A methionine near the N-terminus of the target, a thioesterase from Saprospirales, sits on a helix beside two glutamates, with a sheet of strands alongside. An 85-residue minibinder meets this surface with its second and third helices and a loop. All structures and binding outcomes here come from computation, and none has been measured.

Target sequence: MTMEKAERIVDQMYSKDAFSQWLGIEVVAVAAGHCVLRMEVRETMLNGFGIAHGGISYSLADSALAFASNSQGRHALSIETSISHTAPLKAGDIITATATEEQCSRRIGLYRVEVRKADGQLAAIFKGTVYRKSQDWKV

Starting binder, the first lead: SLFAARGGGWSKKDLRALAREIRRLRRRLRRLGKRNPEVRELYRSFERSMRRLRRAERRSGKAEDYAQAFFVVAELAEFQLAKIL

Folding the sequences together gives this model.
């Protein structure tokens, strides 16, 4: 079973990921091809309208994609992503990103990430395509 | 799920229902894990995730802020269990 390896891969990735750490992203759960992250929206993340910058949801979802895809055991790099914002986020909001694998072939992984507020309201839908390299994680 | 997807808040009743479902899932994983090493590994992973969430919840003092995270962790564990069985 690859659950402990998946967790070790993500722990190693996160430990060297100063950007995710700076954002205050917390890794909550990992399984091969899946990842759950959470963070708090801070006041320094707001745009001029007083809602979270779109880059905040994007960055959380992007880290979830990276962790979920690499947790399959091979190095994976994102090649295309898109995001749709479905509700505004405010300072103090606790948001959860759930990355799920929709397809994993030899070279291509397709992932969906849902970003949700603490009450379950959908705040963003993210889709990502990753290229799967031949290199295995050694963890 | 009874409390999934209204798009608006976790009542105290919903939070109690979620807690009961998580306890039932935990007991099931532990029981099945006695005979199935893959389920035992899932049980251990689930317990690690739950401890992380409980620790964060205690520090914040707001249980409703964590209900969505608890829910998705439980849903992931059920999904993984179904793949094993």
């Amino acid at each position: 079973m690859t659950m402990e390896k998946a967790e070790r891969i993500v722990d190693q990735m996160y430990s060297k990921d100063a950007f995710s750490q700076w954002l205050g992203i917390e890794v909550v759960a990992v399984a091969a091809g899946h990842c759950v992250l959470r963070m708090e929206v801070r006041e320094t993340m707001l745009n001029g309208f007083g809602i979270a910058h779109g880059g905040i949801s994007y960055s959380l979802a992007d880290s979830a994609l990276a962790f979920a895809s690499n947790s399959q055991g091979r190095h994976a790099l994102s090649i295309e992503t898109s995001i749709s914002h479905t509700a505004p986020l405010k300072a103090g909001d606790i948001i959860t990103a759930t990355a799920t694998e929709e397809q994993c072939s030899r070279r291509i992984g397709l992932y969906r990430v849902e970003v949700r507020k603490a009450d379950g309201q959908l705040a963003a839908i993210f889709k990502g395509t990753v290229y799967r390299k031949s290199q295995d994680w050694k963890v | 799920s009874l409390f999934a997807a209204r798009g608006g808040g976790w009542s105290k009743k919903d939070l109690r229902a979620l807690a009961r479902e998580i306890r039932r899932l935990r007991r099931r994983l532990r029981r099945l894990g006695k005979r199935n090493p893959e389920v035992r590994e899932l049980y251990r992973s689930f317990e690690r995730s739950m401890r992380r969430l409980r620790r964060a919840e205690r520090r914040s003092g707001k249980a409703e802020d964590y209900a969505q995270a608890f829910f998705v962790v439980a849903e992931l564990a059920e999904f993984q269990l179904a793949k094993i069985l």

What does G8L/L42R/D65R/F79W do? This mutant comes out far behind in the prediction and cannot be placed reliably. In the current lead, L42, D65 and F79 rest against target M3, I94 and H34 respectively, while G8 grazes target D119. The new arginines may suit their nonpolar partners poorly.

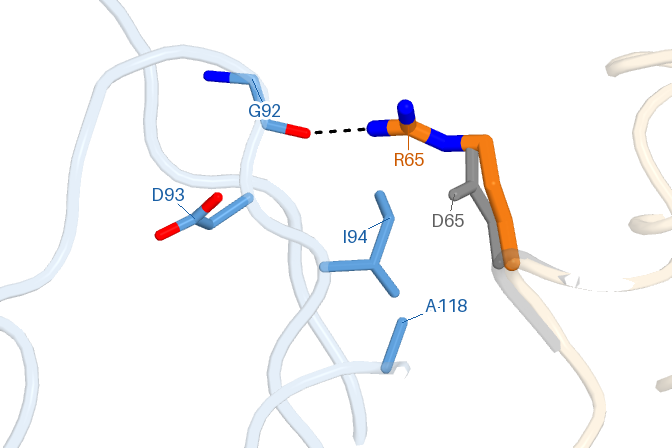
Binder D65R, old side chain gray and new orange, with target G92, D93, I94 and A118 in blue. Each close-up shows one of several predicted models, with close polar atoms joined by dashes; the description keeps to bonds found in a majority of the models.

How does E41D/R48M fare on helix 2? It is a poorer predicted binder, of uncertain position. Binder E41 hydrogen-bonds to the backbone of target M3 and E4, and R48 forms a salt bridge with target E7. Aspartate has less reach, and methionine cannot pair charges.

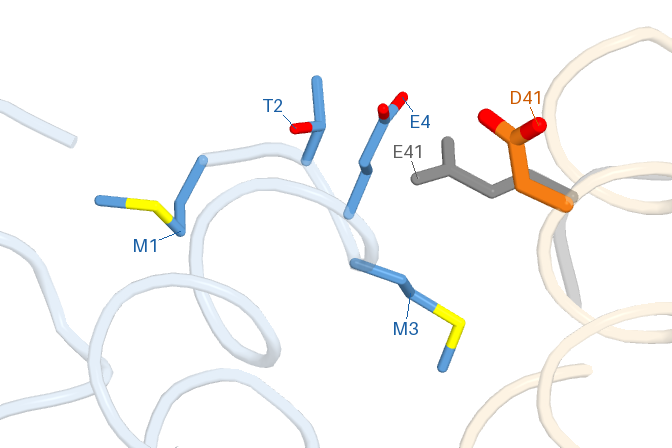
Binder E41D near target M3 and E4.

What about E41R/L42N? The modelled interaction gets much weaker, with no dependable pose. Both original residues lie against target M3, and polar asparagine is plausibly a poor substitute for leucine there.

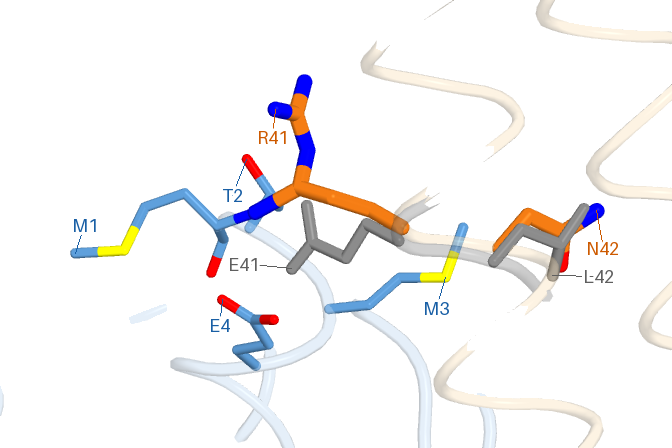
Binder E41R/L42N near target M3 and E4.

Where does E41A/L42K/E64L/Y66F land? It underperforms in silico, and its placement is unresolved. Alanine cannot make E41's side-chain hydrogen bonds, lysine puts charge where L42 meets target M3, and phenylalanine lacks Y66's hydroxyl for bonding to target R38. Any of these could matter, whereas E64 only brushes target A118.

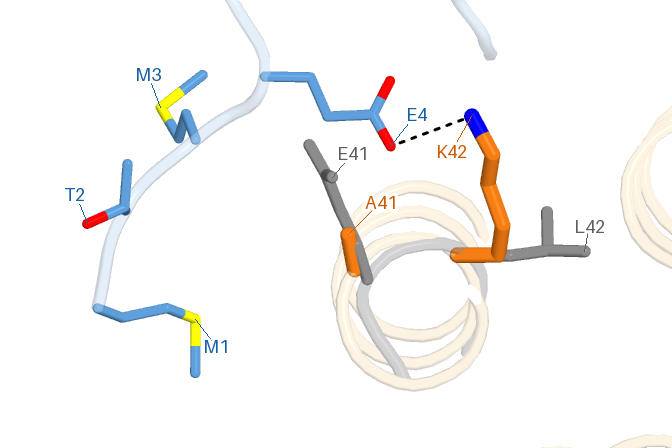
Binder E41A/L42K beside target M3 and E4.

What follows from S45D/R52H? The mutant is predicted to bind far worse, and its contacts cannot be trusted. In the current lead, S45 hydrogen-bonds to target E7 and R52 to the backbone of target V28. Aspartate may repel the glutamate, and histidine may fall short of the strand.

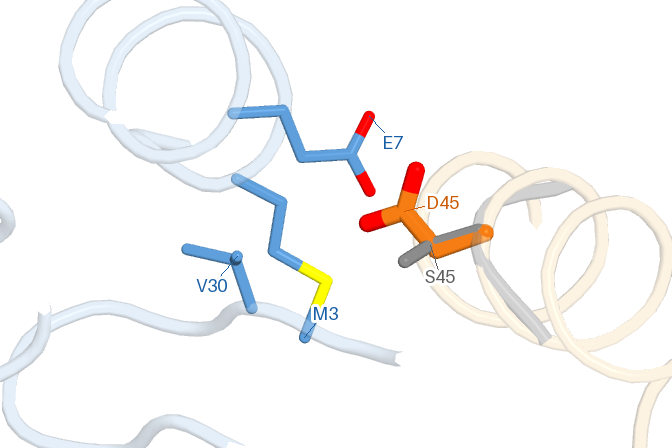
Binder S45D laid onto the earlier design's pose, with target M3, E7 and V30.

How does E41S/V72A compare? It comes out ahead in the prediction and becomes the current lead. S41 stays against target M3 and hydrogen-bonds to target E4, without placing a negative charge beside it. On helix 3, A72 keeps valine's contact with target V36. Relief of repulsion is a likely reason, though neither mutation is tested alone.

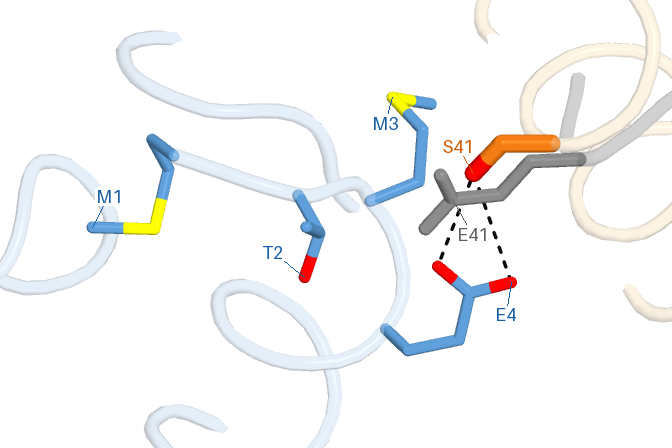
Binder E41S beside target M3 and E4.

What happens with Q68W/F79R? The modelled interaction gets stronger, and both mutations carry forward. W68 keeps glutamine's contacts with target R116 and A118, extends to T96 and G120, and forms a backbone-to-backbone hydrogen bond with A118. R79 only skims target H34 and T100, where phenylalanine lay against H34. Broader coverage by tryptophan could help, but the two effects cannot be separated.

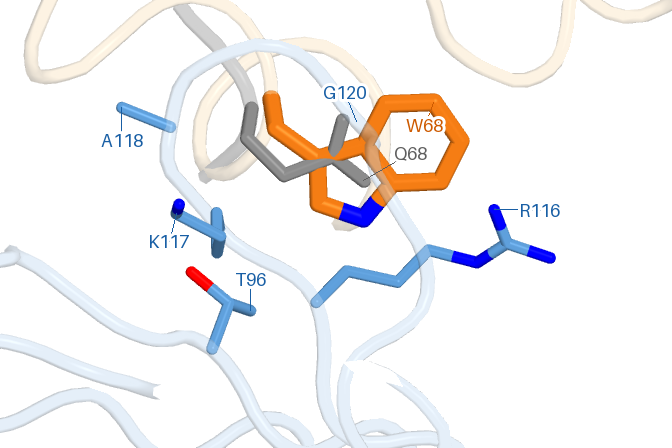
Binder Q68W with target T96, R116, A118 and G120.

And L53N/L76Q? This is a much poorer predicted binder. N53 still meets target V28 and adds a hydrogen bond to its backbone, while Q76 adds target A31 to leucine's A29, V30 and H34. Binder S49, however, loses its bond to the V28 backbone. Burying amides against a largely nonpolar patch probably costs more than the new contacts repay.

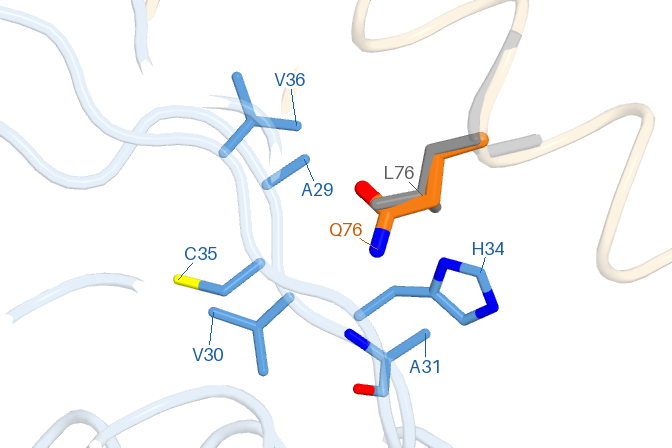
Binder L76Q with target A29, V30, A31 and H34.

What does L76I/K83S bring? It underperforms badly in silico. I76 keeps target H34 but trades A29 and V30 for V36, and S83 loses lysine's faint touch on target A32. Binder S49 and Q80 gain contacts, to no avail. Isoleucine branches nearer the backbone than leucine, so shape may matter here as well as hydrophobicity.

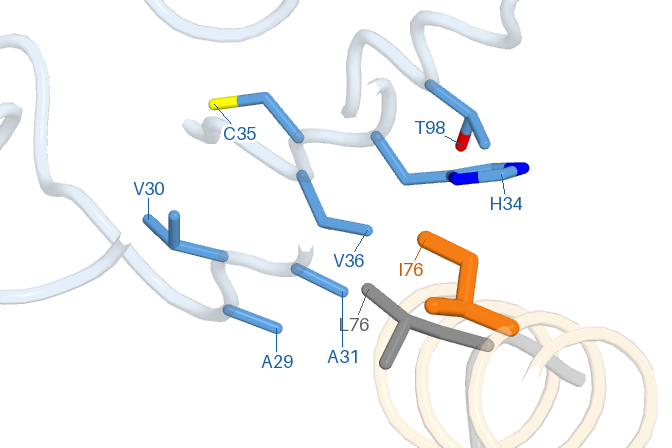
Binder L76I with target A29, V30, H34 and V36.

How does S49V/E64V/A69L/R79N turn out? It is predicted to bind worse. L69 now reaches target V28, R38 and T96, N79 settles against target H34, and position 64 stays marginal. But V49 cannot make serine's bond to the target V28 backbone, binder W10 and S41 lose hydrogen bonds, and L42 leaves target M3. These losses seem to outweigh the gains, which include new bonds to the backbone of target A32.

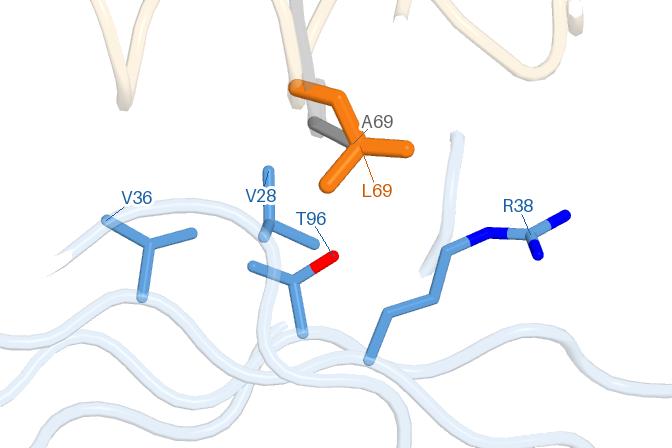
Binder A69L with target V28, V36, R38 and T96.

What is the effect of A56E/L76K? The mutant falls far behind in the prediction, with no clear binding arrangement. Binder A56 hardly reaches target R38, whereas L76 lies against target A29, V30 and H34, so a charge on that patch is the likelier culprit.

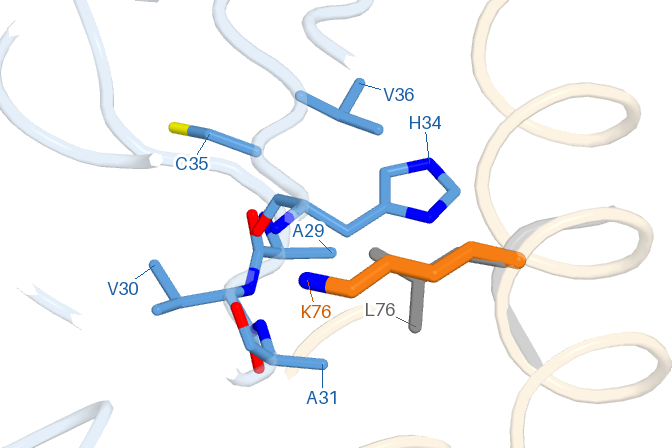
Binder L76K laid onto the earlier design's pose, with target A29, V30 and H34.

Where does W10F/W68Q/A72V/R79Q stand? Its modelled interaction gets weaker. F10 retains target D119 but loses tryptophan's hydrogen bond to the A118 backbone. Q68 gives up target T96, V72 still meets target V36, and Q79 remains peripheral. Binder L76 also slips off target A29. The lost bond or the extra bulk at position 72 may contribute.

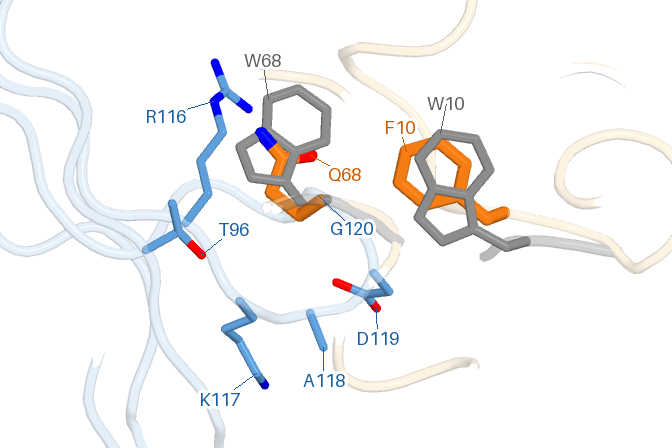
Binder W10F/W68Q with target T96, R116, A118 and D119.

What comes of R6D/L42I/S49A/D65N? It is a far poorer predicted binder. D6 removes a positive charge near target R116 but finds no lasting partner. I42 still touches target M3, and N65 stays at the fringe. A49 contacts target V28 without serine's hydrogen bond, which is one plausible cause.

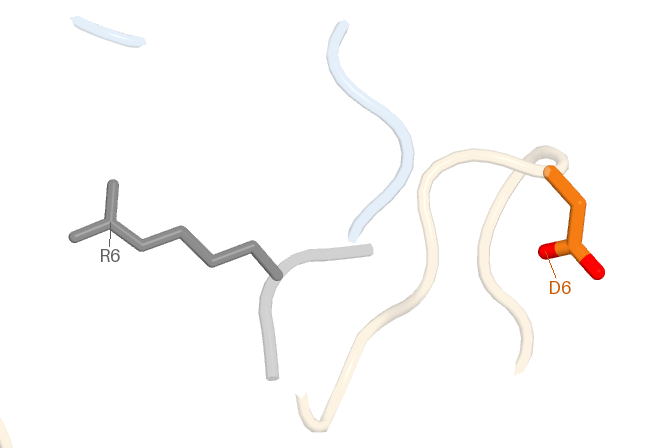
Binder R6D, with the old binder laid onto the new pose and no target residue near enough to draw.

How does G33A/E57V/W68Q/F71A do? It outperforms the current lead in silico and replaces it. Positions 33, 57 and 71 have no stable target contact before or after. Q68 loses target T96 but keeps R116, A118, G120 and the backbone bond, so tryptophan is dispensable here. In the binder's loop, A5 and R6 engage target R116, while W10 loses its hydrogen bond. The contacts do not clearly explain the gain, which may arise within the binder's own fold.

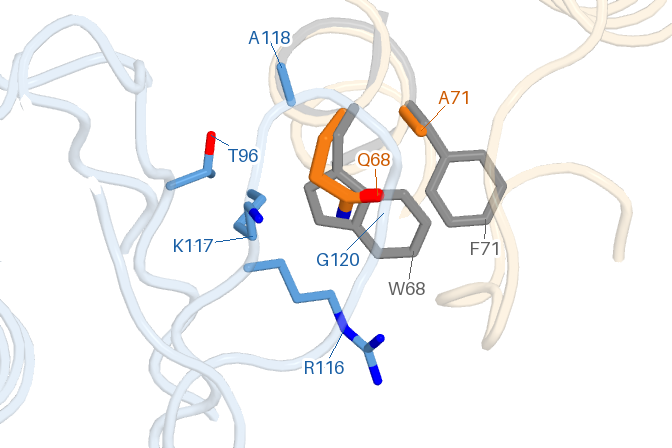
Binder W68Q/F71A with target T96, R116, A118 and G120.

What about R6Y/D65T/Y66F/Q68M? The mutant is predicted to bind much worse. Y6 lies against target R116 and bonds to it, and T65 stays marginal. F66 loses target I94, while M68 loses target G120 and the backbone bond to A118. Binder W10 regains its hydrogen bond, but A5 leaves target R116. Looser seating of helix 3 may be responsible.

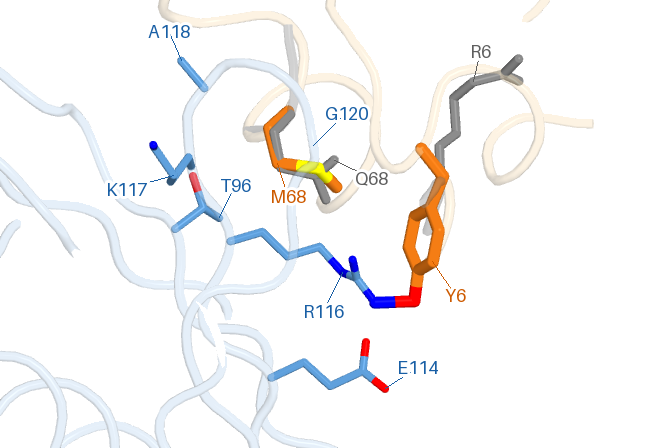
Binder R6Y/Q68M with target R116, A118 and G120.

What does E64D/A72E change? It comes out behind in the prediction. Position 64 still only grazes target A118. E72 keeps target V36 and adds a hydrogen bond to T98, but binder Q68 loses its backbone bond and L76 loses target A31. A longer, charged side chain may unsettle its neighbours on the helix.

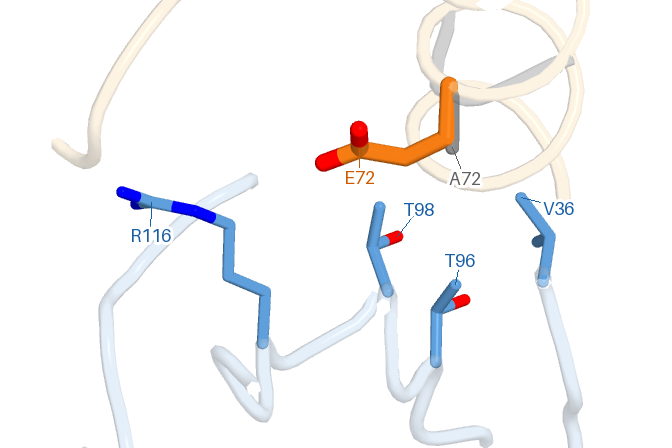
Binder A72E with target V36, T96 and T98.

How does G9K/W10R/L42W/A67M fare? The modelled interaction gets far weaker. W42 reaches target A31 as well as M3, and M67 remains peripheral. The binder's loop lets go: K9 and R10 make no sustained contact, and A5 and R6 leave target R116. Losing W10's packing against target D119 may matter, since the new positive charges do not pair with that aspartate.

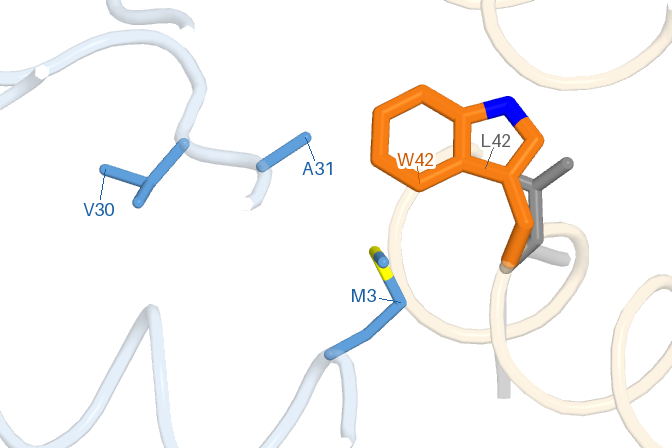
Binder L42W with target M3, V30 and A31.

What results from S41E/L76F? It underperforms by a wide margin in silico. E41 bonds to the backbone of target M3 but loses serine's bond to E4, and F76 loses target A29 and V30. Helix 2 gains salt bridges to target E4 and D11, yet binder S45, S49 and R52 lose their hydrogen bonds to target E7 and V28. This suggests a shift that the new charge pairs cannot compensate for.

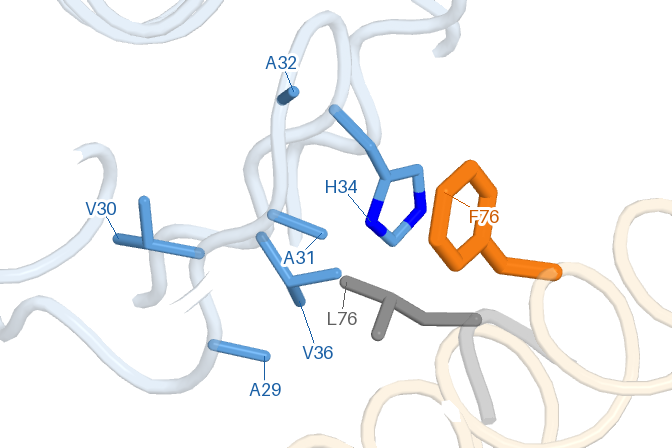
Binder L76F with target A29, V30, A31 and H34.

And G8S/S41V/D65M/Q68Y? This mutant is a poorer predicted binder. S8 stays clear of the target, M65 gains packing against target I94, and Y68 adds target T96. V41 touches target E4 but loses both the hydrogen bond to it and the contact with M3, which may outweigh those additions.

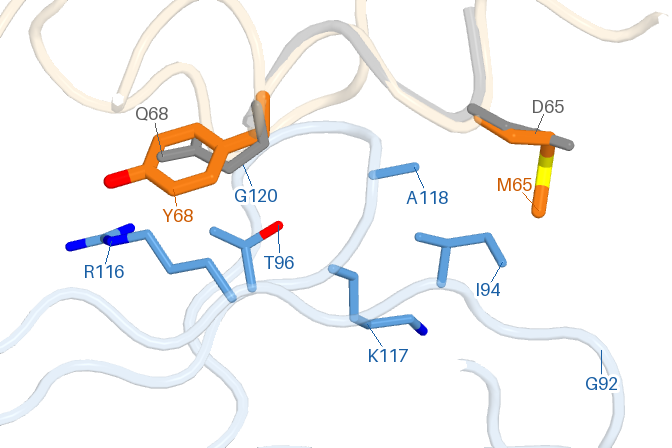
Binder D65M/Q68Y with target I94, T96, R116 and A118.

The best design overall is the lead produced by G33A/E57V/W68Q/F71A. Relative to the start it carries G33A/E41S/E57V/F71A/V72A/F79R, and it is predicted to bind far better, with a confidently modelled interface.

Final sequence: SLFAARGGGWSKKDLRALAREIRRLRRRLRRLAKRNPEVRSLYRSFERSMRRLRRAVRRSGKAEDYAQAFAAVAELAERQLAKIL

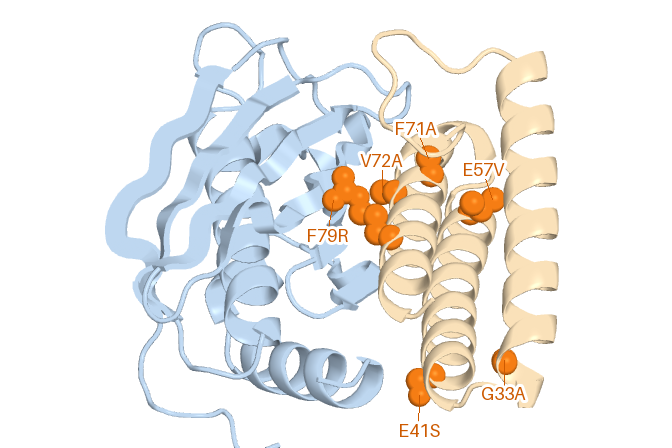
The final complex, target pale blue and binder pale orange, with side chains that differ from the start as orange spheres.

Because every mutant combines changes, the preferences at single positions are inferences. On binder helix 2, the predictions favor a small, neutral hydrogen-bonding residue at 41 beside target E4, and leucine at 42 against target M3. They favor keeping S45 and R48 as partners for target E7, S49 and R52 as hydrogen-bond partners for the target V28 backbone, and L53 as a nonpolar contact for that valine.

On helix 3, they favor tyrosine at 66 against target R38 and I94, a residue at 68 that preserves the backbone bond to target A118, as glutamine and tryptophan can, and a small alanine at 72 over target V36. Leucine at 76 covers target A29, V30, A31 and H34, and every mutant replacing it is predicted to bind far worse. In the binder's loop, the predictions favor keeping W10 against target D119 and the nearby residues close to target R116.

They disfavor acidic side chains beside target E4 and E7, polar or charged replacements for the interface leucines, and extra contacts bought at the cost of the hydrogen bonds that hold helix 2 along the target.